Reshaping a minibinder for a DUF6714 protein

The target was a DUF6714 family protein from the bacterium Ideonella azotifigens. Its binding site was largely helical, with a patch of acidic side chains and a stretch rich in aromatic rings.

Target sequence: MPDPIEGILHDPKCPECSELVNDLQSTPCCVGGELIRKLYQELSHLSATGWMWILPIYLRYCLSDEAIYNRFETEFLIFNLSPNEIFKGDVRGRLAFITDDQLQVLIDLLIWLHSDEYWEDRWGGRIMAGVDFLTKLKADRLA

The starting design, an 84-residue minibinder: SKRYLHVRLRVYRRGIKMIEGLPVEDMREVIAALLEAQDEETPEEFVKAVIDMVEDIKEEMPYISKEVLDKVLEILREILKEIQ

Co-folded model of the target and the binder:
């Protein structure tokens, strides 16, 4: 977990961010599933530093048996990677420190989810919107 | 869009906390409503869309606890008042 912890938040003055800090401090050294189950609702409130920190942990969780059963954390990831026009700038900012290789891992994950019957049936269109968004973001970085 | 993001977090933290007691399958319906509604252009439209969708769930899926859904609706209506 980054130090200072406030650096992972988009707005340290936000009351909801204060609640998130308290939740994270009450779960010290906790990594993996327990952390993600507390944090998945907060993806839009993390800074670029916060996303860089959480992403490997989040992706490992999404492949776990618990994530396959609950599915909520994967849904929040799909939606946070497929912003509508209003939030595209916000999401580009949150992904600013993610490397091109990590960005490709996200694209590959979304494509992999789209190949699954459940995810294609439930959120297929949104998943592909995320692939399109991330592909454009990656292309824009290379220009 | 900071104001909208703050409203979204308020809805998620208060709303999802209320549904923690539901079976996972039932929670999925409420969470899907939250996720789909976040495409609305304004935070007011977002909260109203969630309210409408939860009311639809309440009518169309009588097996989901009406007591829990009513608590969620009460919270959502309170949030709507706060942001108007």
């Amino acid at each position: 977990m980054p130090d200072p912890i406030e650096g992972i938040l988009h707005d340290p003055k936000c009351p909801e961010c204060s609640e998130l800090v308290n939740d994270l401090q009450s779960t010290p050294c906790c990594v993996g599933g327990e952390l993600i189950r507390k944090l998945y609702q907060e993806l839009s409130h993390l800074s670029a530093t916060g996303w860089m920190w959480i992403l490997p942990i989040y992706l490992r969780y999404c492949l776990s048996d618990e994530a396959i059963y609950n599915r909520f954390e994967t849904e929040f990831l799909i939606f946070n990677l497929s912003p509508n026009e209003i939030f595209k700038g916000d999401v580009r900012g949150r992904l600013a420190f993610i490397t091109d290789d990590q960005l490709q891992v996200l694209i590959d994950l979304l494509i992999w989810l789209h190949s699954d019957e459940y995810w294609e049936d439930r959120w297929g269109g949104r998943i592909m919107a995320g692939v399109d968004f991330l592909t454009k973001l990656k292309a824009d970085r290379l220009a | 869009s900071k104001r909208y993001l703050h409203v979204r977090l308020r809805v998620y933290r208060r709303g999802i906390k209320m549904i923690e007691g539901l079976p996972v399958e039932d929670m999925r319906e409420v969470i899907a409503a939250l996720l789909e509604a976040q495409d609305e252009e304004t935070p007011e439209e977002f909260v109203k869309a969630v309210i409408d969708m939860v009311e639809d769930i309440k009518e169309e899926m009588p097996y989901i606890s009406k007591e829990v859904l009513d608590k969620v609706l009460e919270i959502l209506r309170e949030i709507l008042k706060e942001i108007q």

Nothing here was measured: the structures and outcomes are all computed predictions.

The binder's first helix lay against target E16, E19, E42, H45 and F87, while its second covered target F72, F76, F79 and W123. A script chose the mutations, applying them each time to the best design so far, called the working design.

The first design changed L to S at position 5, in the first helix, where leucine rested against target F87 and made a backbone hydrogen bond to target H45. In this variant, the binder's predicted hold was weaker. Serine kept the hydrogen bond but lost F87, suggesting that leucine's nonpolar contact mattered.

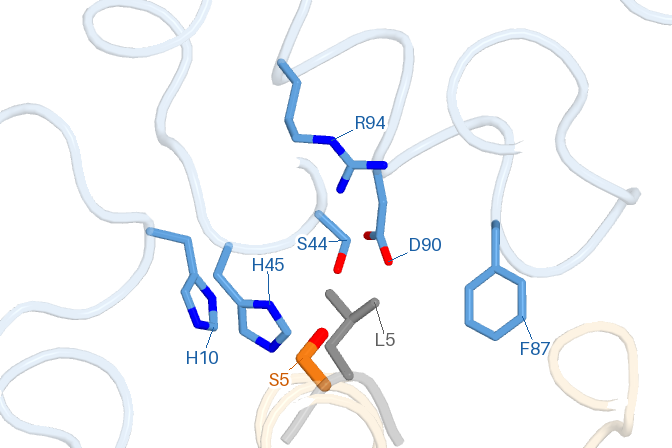
L to S at position 5, with the old side chain gray, the new one orange and target residues, including H45 and F87, blue. Each close-up shows one of several predicted models, with close polar atoms joined by dashes; the text follows the consensus of the predictions, so the two can differ.

In the second helix, A to K at position 32 replaced a small side chain touching target W123. With this mutation, the binder was expected to bind far less tightly. No reliable bound structure emerged, so there were no contacts to explain the drop.

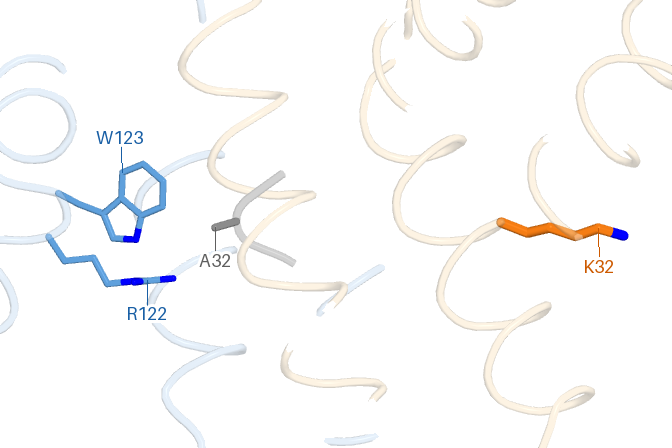
A to K at position 32, overlaid on the earlier pose beside target R122 and W123.

Next came R to V at position 28 with A to W at position 32. The arginine had touched target F72 and hydrogen-bonded to the backbone of target Y69, while the alanine met target W123. The pair brought a large decline in predicted binding, and the binder could not be placed with confidence. Lost arginine contacts or crowding by tryptophan could have been responsible.

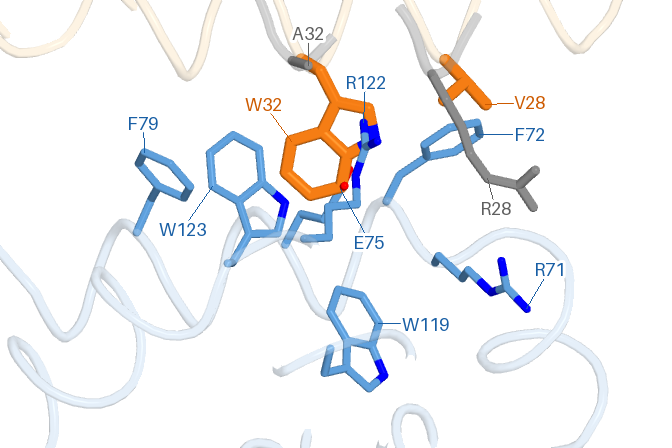
R to V at position 28 and A to W at position 32, overlaid on the earlier pose near target F72, R122 and W123.

M to R at position 27 altered a second-helix residue lying against target F72. The modelled hold was far stronger, and this became the working design. Arginine still met F72, while across the interface binder R8 replaced binder R13 in a salt bridge with target E42. Arginine can pair favorably with an aromatic ring, and its charge may have suited the acidic target.

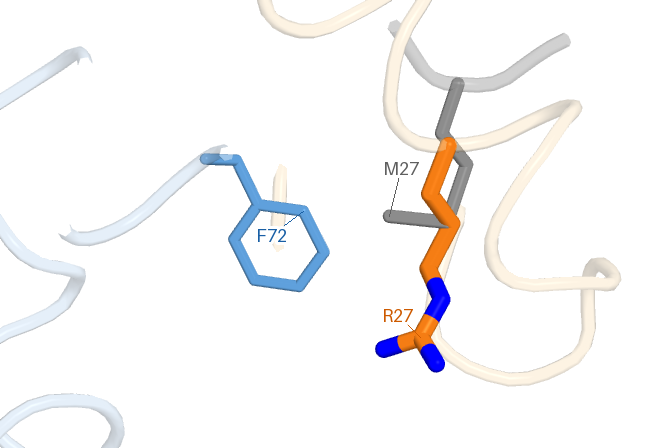
M to R at position 27, beside target F72.

L to Y at position 5 put a ring in place of the leucine beside target H45 and F87. With tyrosine, the binder was expected to bind less tightly. The new side chain touched target H10, S44 and F87 and hydrogen-bonded to target D90 and R94, but the backbone bond to H45 disappeared. Its bulk may have nudged the helix, costing more than the added contacts returned.

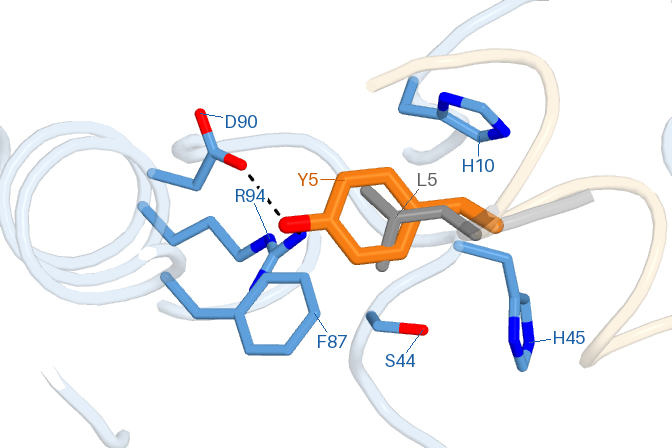
L to Y at position 5, among target H45, F87, D90 and R94.

Another design combined L to Y at position 9 with E to M at position 41. The first-helix leucine sat against target E16 and H45, and the loop glutamate grazed target I86. The result was a steep decline in computed binding. Tyrosine added a hydrogen bond to target E42, which lost its bridge to binder R8, and methionine found no stable partner. Either mutation could have done the damage.

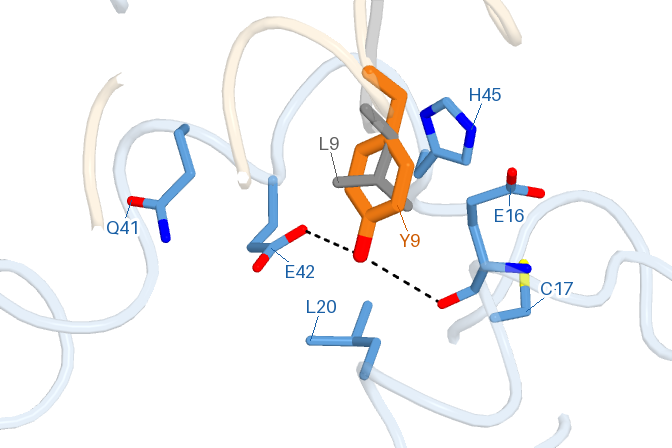
L to Y at position 9, near target E16, E42 and H45.

I to M at position 16 changed a first-helix residue touching target Y40 and F76. The predicted hold was essentially unchanged, and isoleucine stayed. Methionine kept F76 and traded Y40 for target Q41, suggesting room for either nonpolar shape.

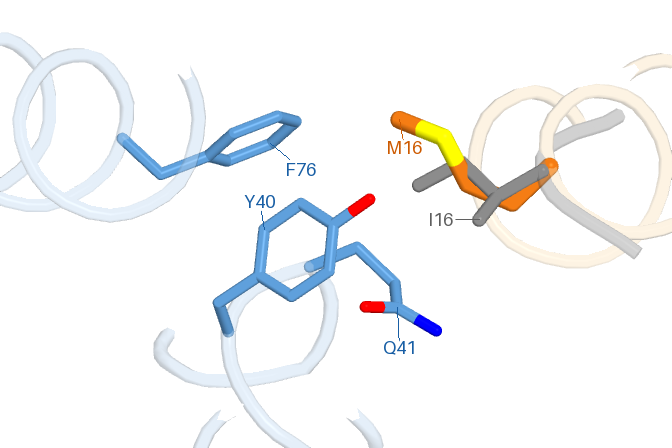
I to M at position 16, with target Y40, Q41 and F76.

In the second helix, R to Y at position 27 was paired with D to E at position 39. The arginine had leaned on target F72, and the aspartate formed a salt bridge with target R126. With both mutations, the binder was expected to bind much less tightly. Its placement was uncertain, but a rigid ring might have fitted poorly, or the longer acid might have misaligned the bridge.

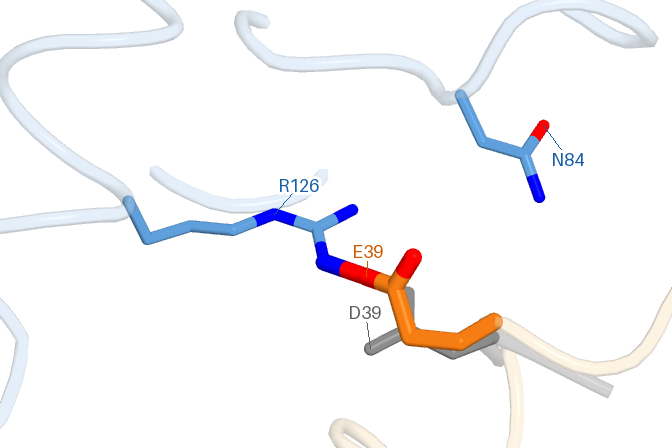
D to E at position 39, near target N84 and R126.

R to E at position 27 reversed the charge beside target F72. What followed was a decline in predicted binding. Glutamate kept that contact and even hydrogen-bonded to target Y40. Since methionine, arginine and glutamate all reached F72, arginine's advantage probably involved its positive charge.

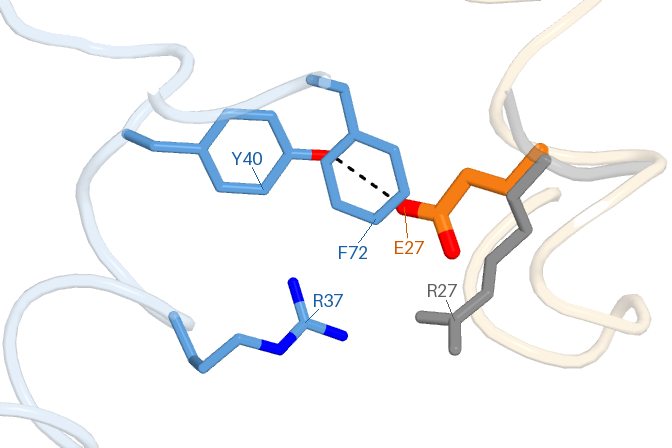
R to E at position 27, with target R37, Y40 and F72.

R to F at position 8 removed the first-helix arginine bridging to target E42. In this variant, the computed hold was about the same, and the mutation was not kept. Phenylalanine made no lasting contact, but binder R13 picked up the bridge to E42, which may have compensated.

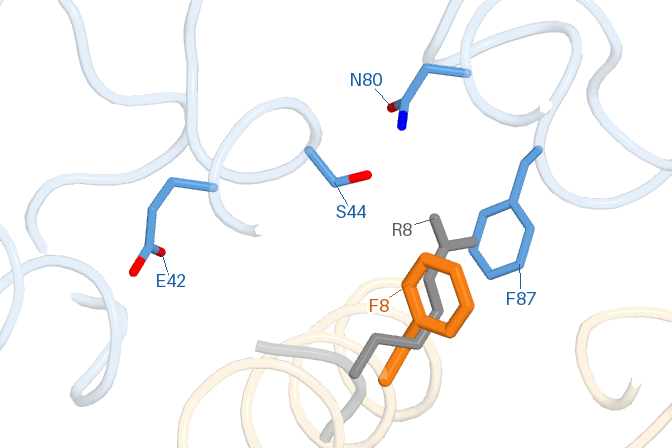
R to F at position 8, near target E42, S44 and F87.

A to K at position 32 then returned alongside E to Q at position 41. In the working design, the alanine only brushed target R122 and W123, as the glutamate did target I86. With this pair, the binder was expected to bind more tightly, and both mutations were carried forward. Lysine lay against W123, while glutamine lightly touched target N84 and I86. Lysine's long, charged side chain can suit a tryptophan ring, and removing an acid may have helped against an acidic target. The same lysine had fared badly in the starting design, so its effect apparently depended on binder R27, binder Q41 or both.

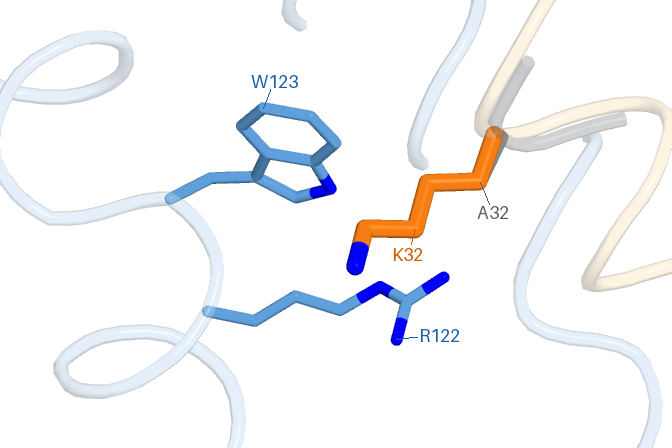
A to K at position 32, beside target R122 and W123.

Q to V at position 41 replaced the binder's new loop glutamine, which skimmed target N84 and I86. The predicted hold was far weaker, with no dependable bound arrangement. Such faint contacts did not explain the loss, though branched valine may have distorted the loop.

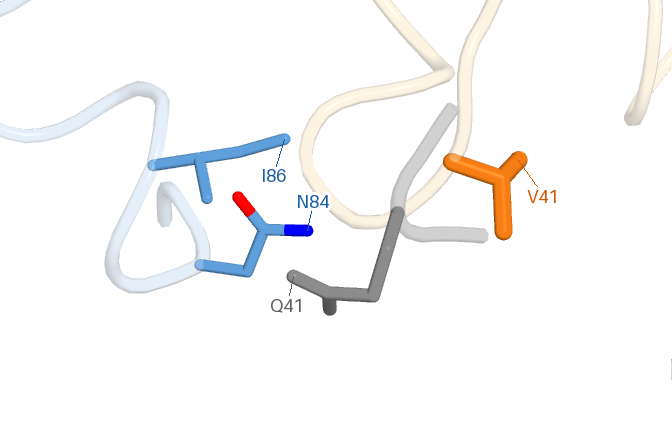
Q to V at binder position 41, overlaid on the earlier pose near target N84 and I86.

In the first helix, L to A at position 9 came with R to Y at position 13. The leucine had touched target E16, C17, E42 and H45, and the arginine formed salt bridges with target E19, D23 and E42. With these mutations, much looser binding was expected. Alanine retained E16 and H45, and tyrosine hydrogen-bonded to E19, but the bridges were gone. Lost charge and thinner packing could both have contributed.

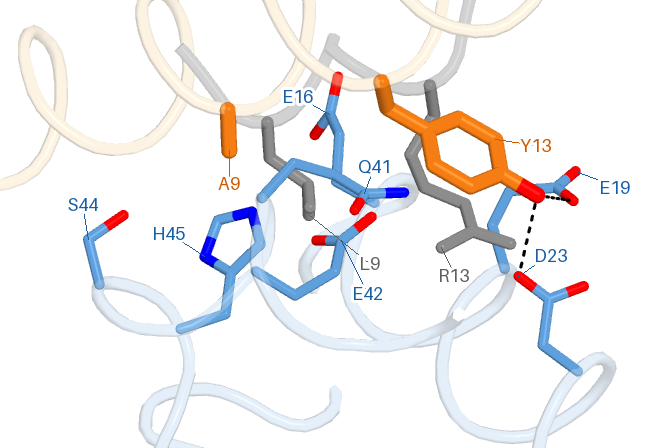
L to A at position 9 and R to Y at position 13, with target E16, E19, D23, E42 and H45.

Y to I at position 12 and V to P at position 24 altered both helices. The tyrosine had met target Q41 and F76, and the valine target Y69. Together they produced a decline in modelled binding. Isoleucine kept only F76, while proline still touched Y69. The cause might have been isoleucine's shorter reach or proline's constraint on the backbone.

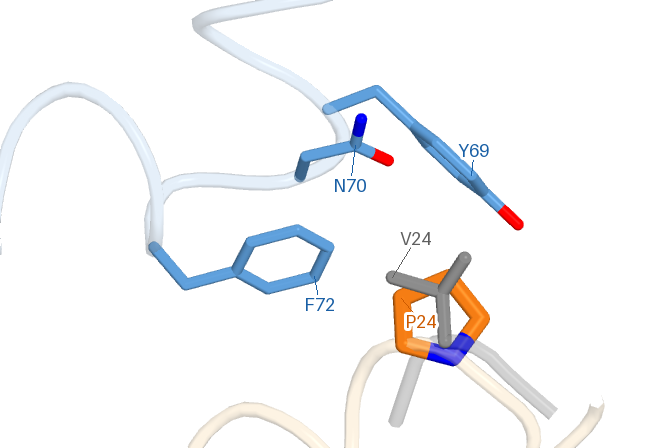
V to P at position 24, near target Y69, N70 and F72.

Y to S at position 12 was combined with R to M at position 27, replacing the ring against target Q41 and F76 and the arginine against target F72. The variant's predicted hold was much weaker, and no trustworthy complex emerged. Undoing the earlier gain at position 27 probably hurt, though serine's small size may have added to the loss.

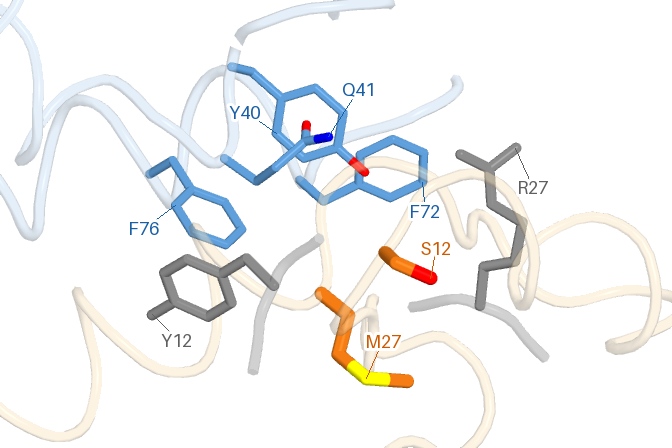
Y to S at position 12 and R to M at position 27, overlaid on the earlier pose with target Y40, Q41, F72 and F76.

R to V at position 13, on its own, removed the arginine bridging target E19, D23 and E42. With valine, the binder was expected to bind far less tightly. It shifted on the target, and valine scarcely reached target Q41 and E42. This acidic cluster seemed to need a long, positive side chain.

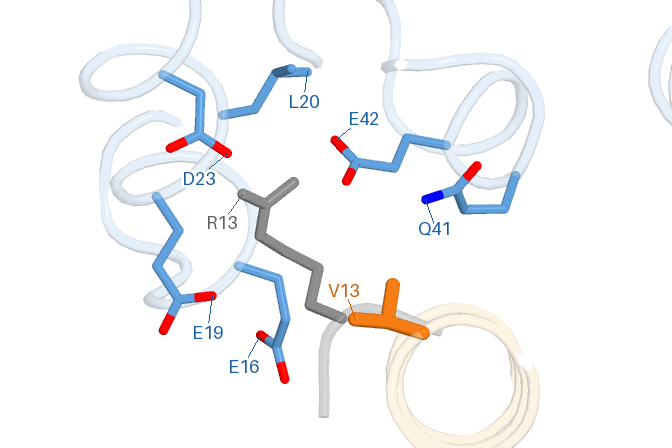
R to V at position 13, facing target E19, D23 and E42.

The best design overall carried M to R at position 27, A to K at position 32 and E to Q at position 41. It had a confidently modelled interface and was predicted to bind far better than the start.

Its sequence: SKRYLHVRLRVYRRGIKMIEGLPVEDRREVIKALLEAQDEQTPEEFVKAVIDMVEDIKEEMPYISKEVLDKVLEILREILKEIQ

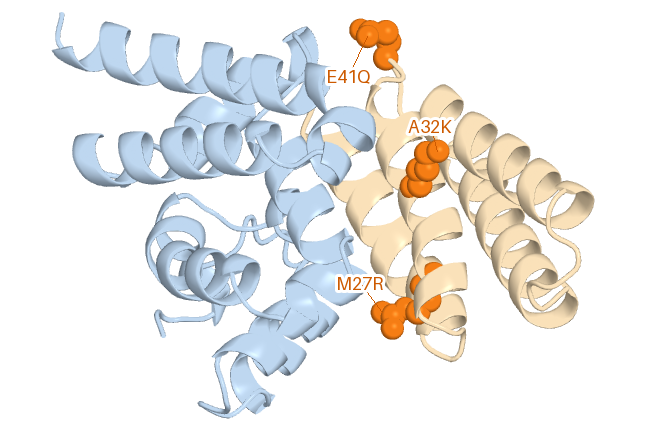
The final complex, with the target pale blue, the binder pale orange and the mutated side chains as orange spheres.

For this target, the predictions favored positive charge in specific places: binder R13 facing the acidic cluster of target E19, D23 and E42, and binder R27 against target F72. Binder K32 on target W123 was favored only in the company of binder R27 and a glutamine at loop position 41. Around these, the best design kept binder L5 on target F87, binder L9 by target H45, and binder Y12, I31 and L35 around target F76, with binder R28 bonding to the target's backbone and binder D39 paired with target R126. Of those supporting residues, only L5 was tested alone, and I31 and L35 were never varied.

Binder positions 8 and 16 tolerated the substitutions tried. The predictions argued against removing the arginine at position 13 or 27, putting valine at position 41, or exchanging the medium-sized, nonpolar L5 for serine or tyrosine, even when the replacement made more contacts.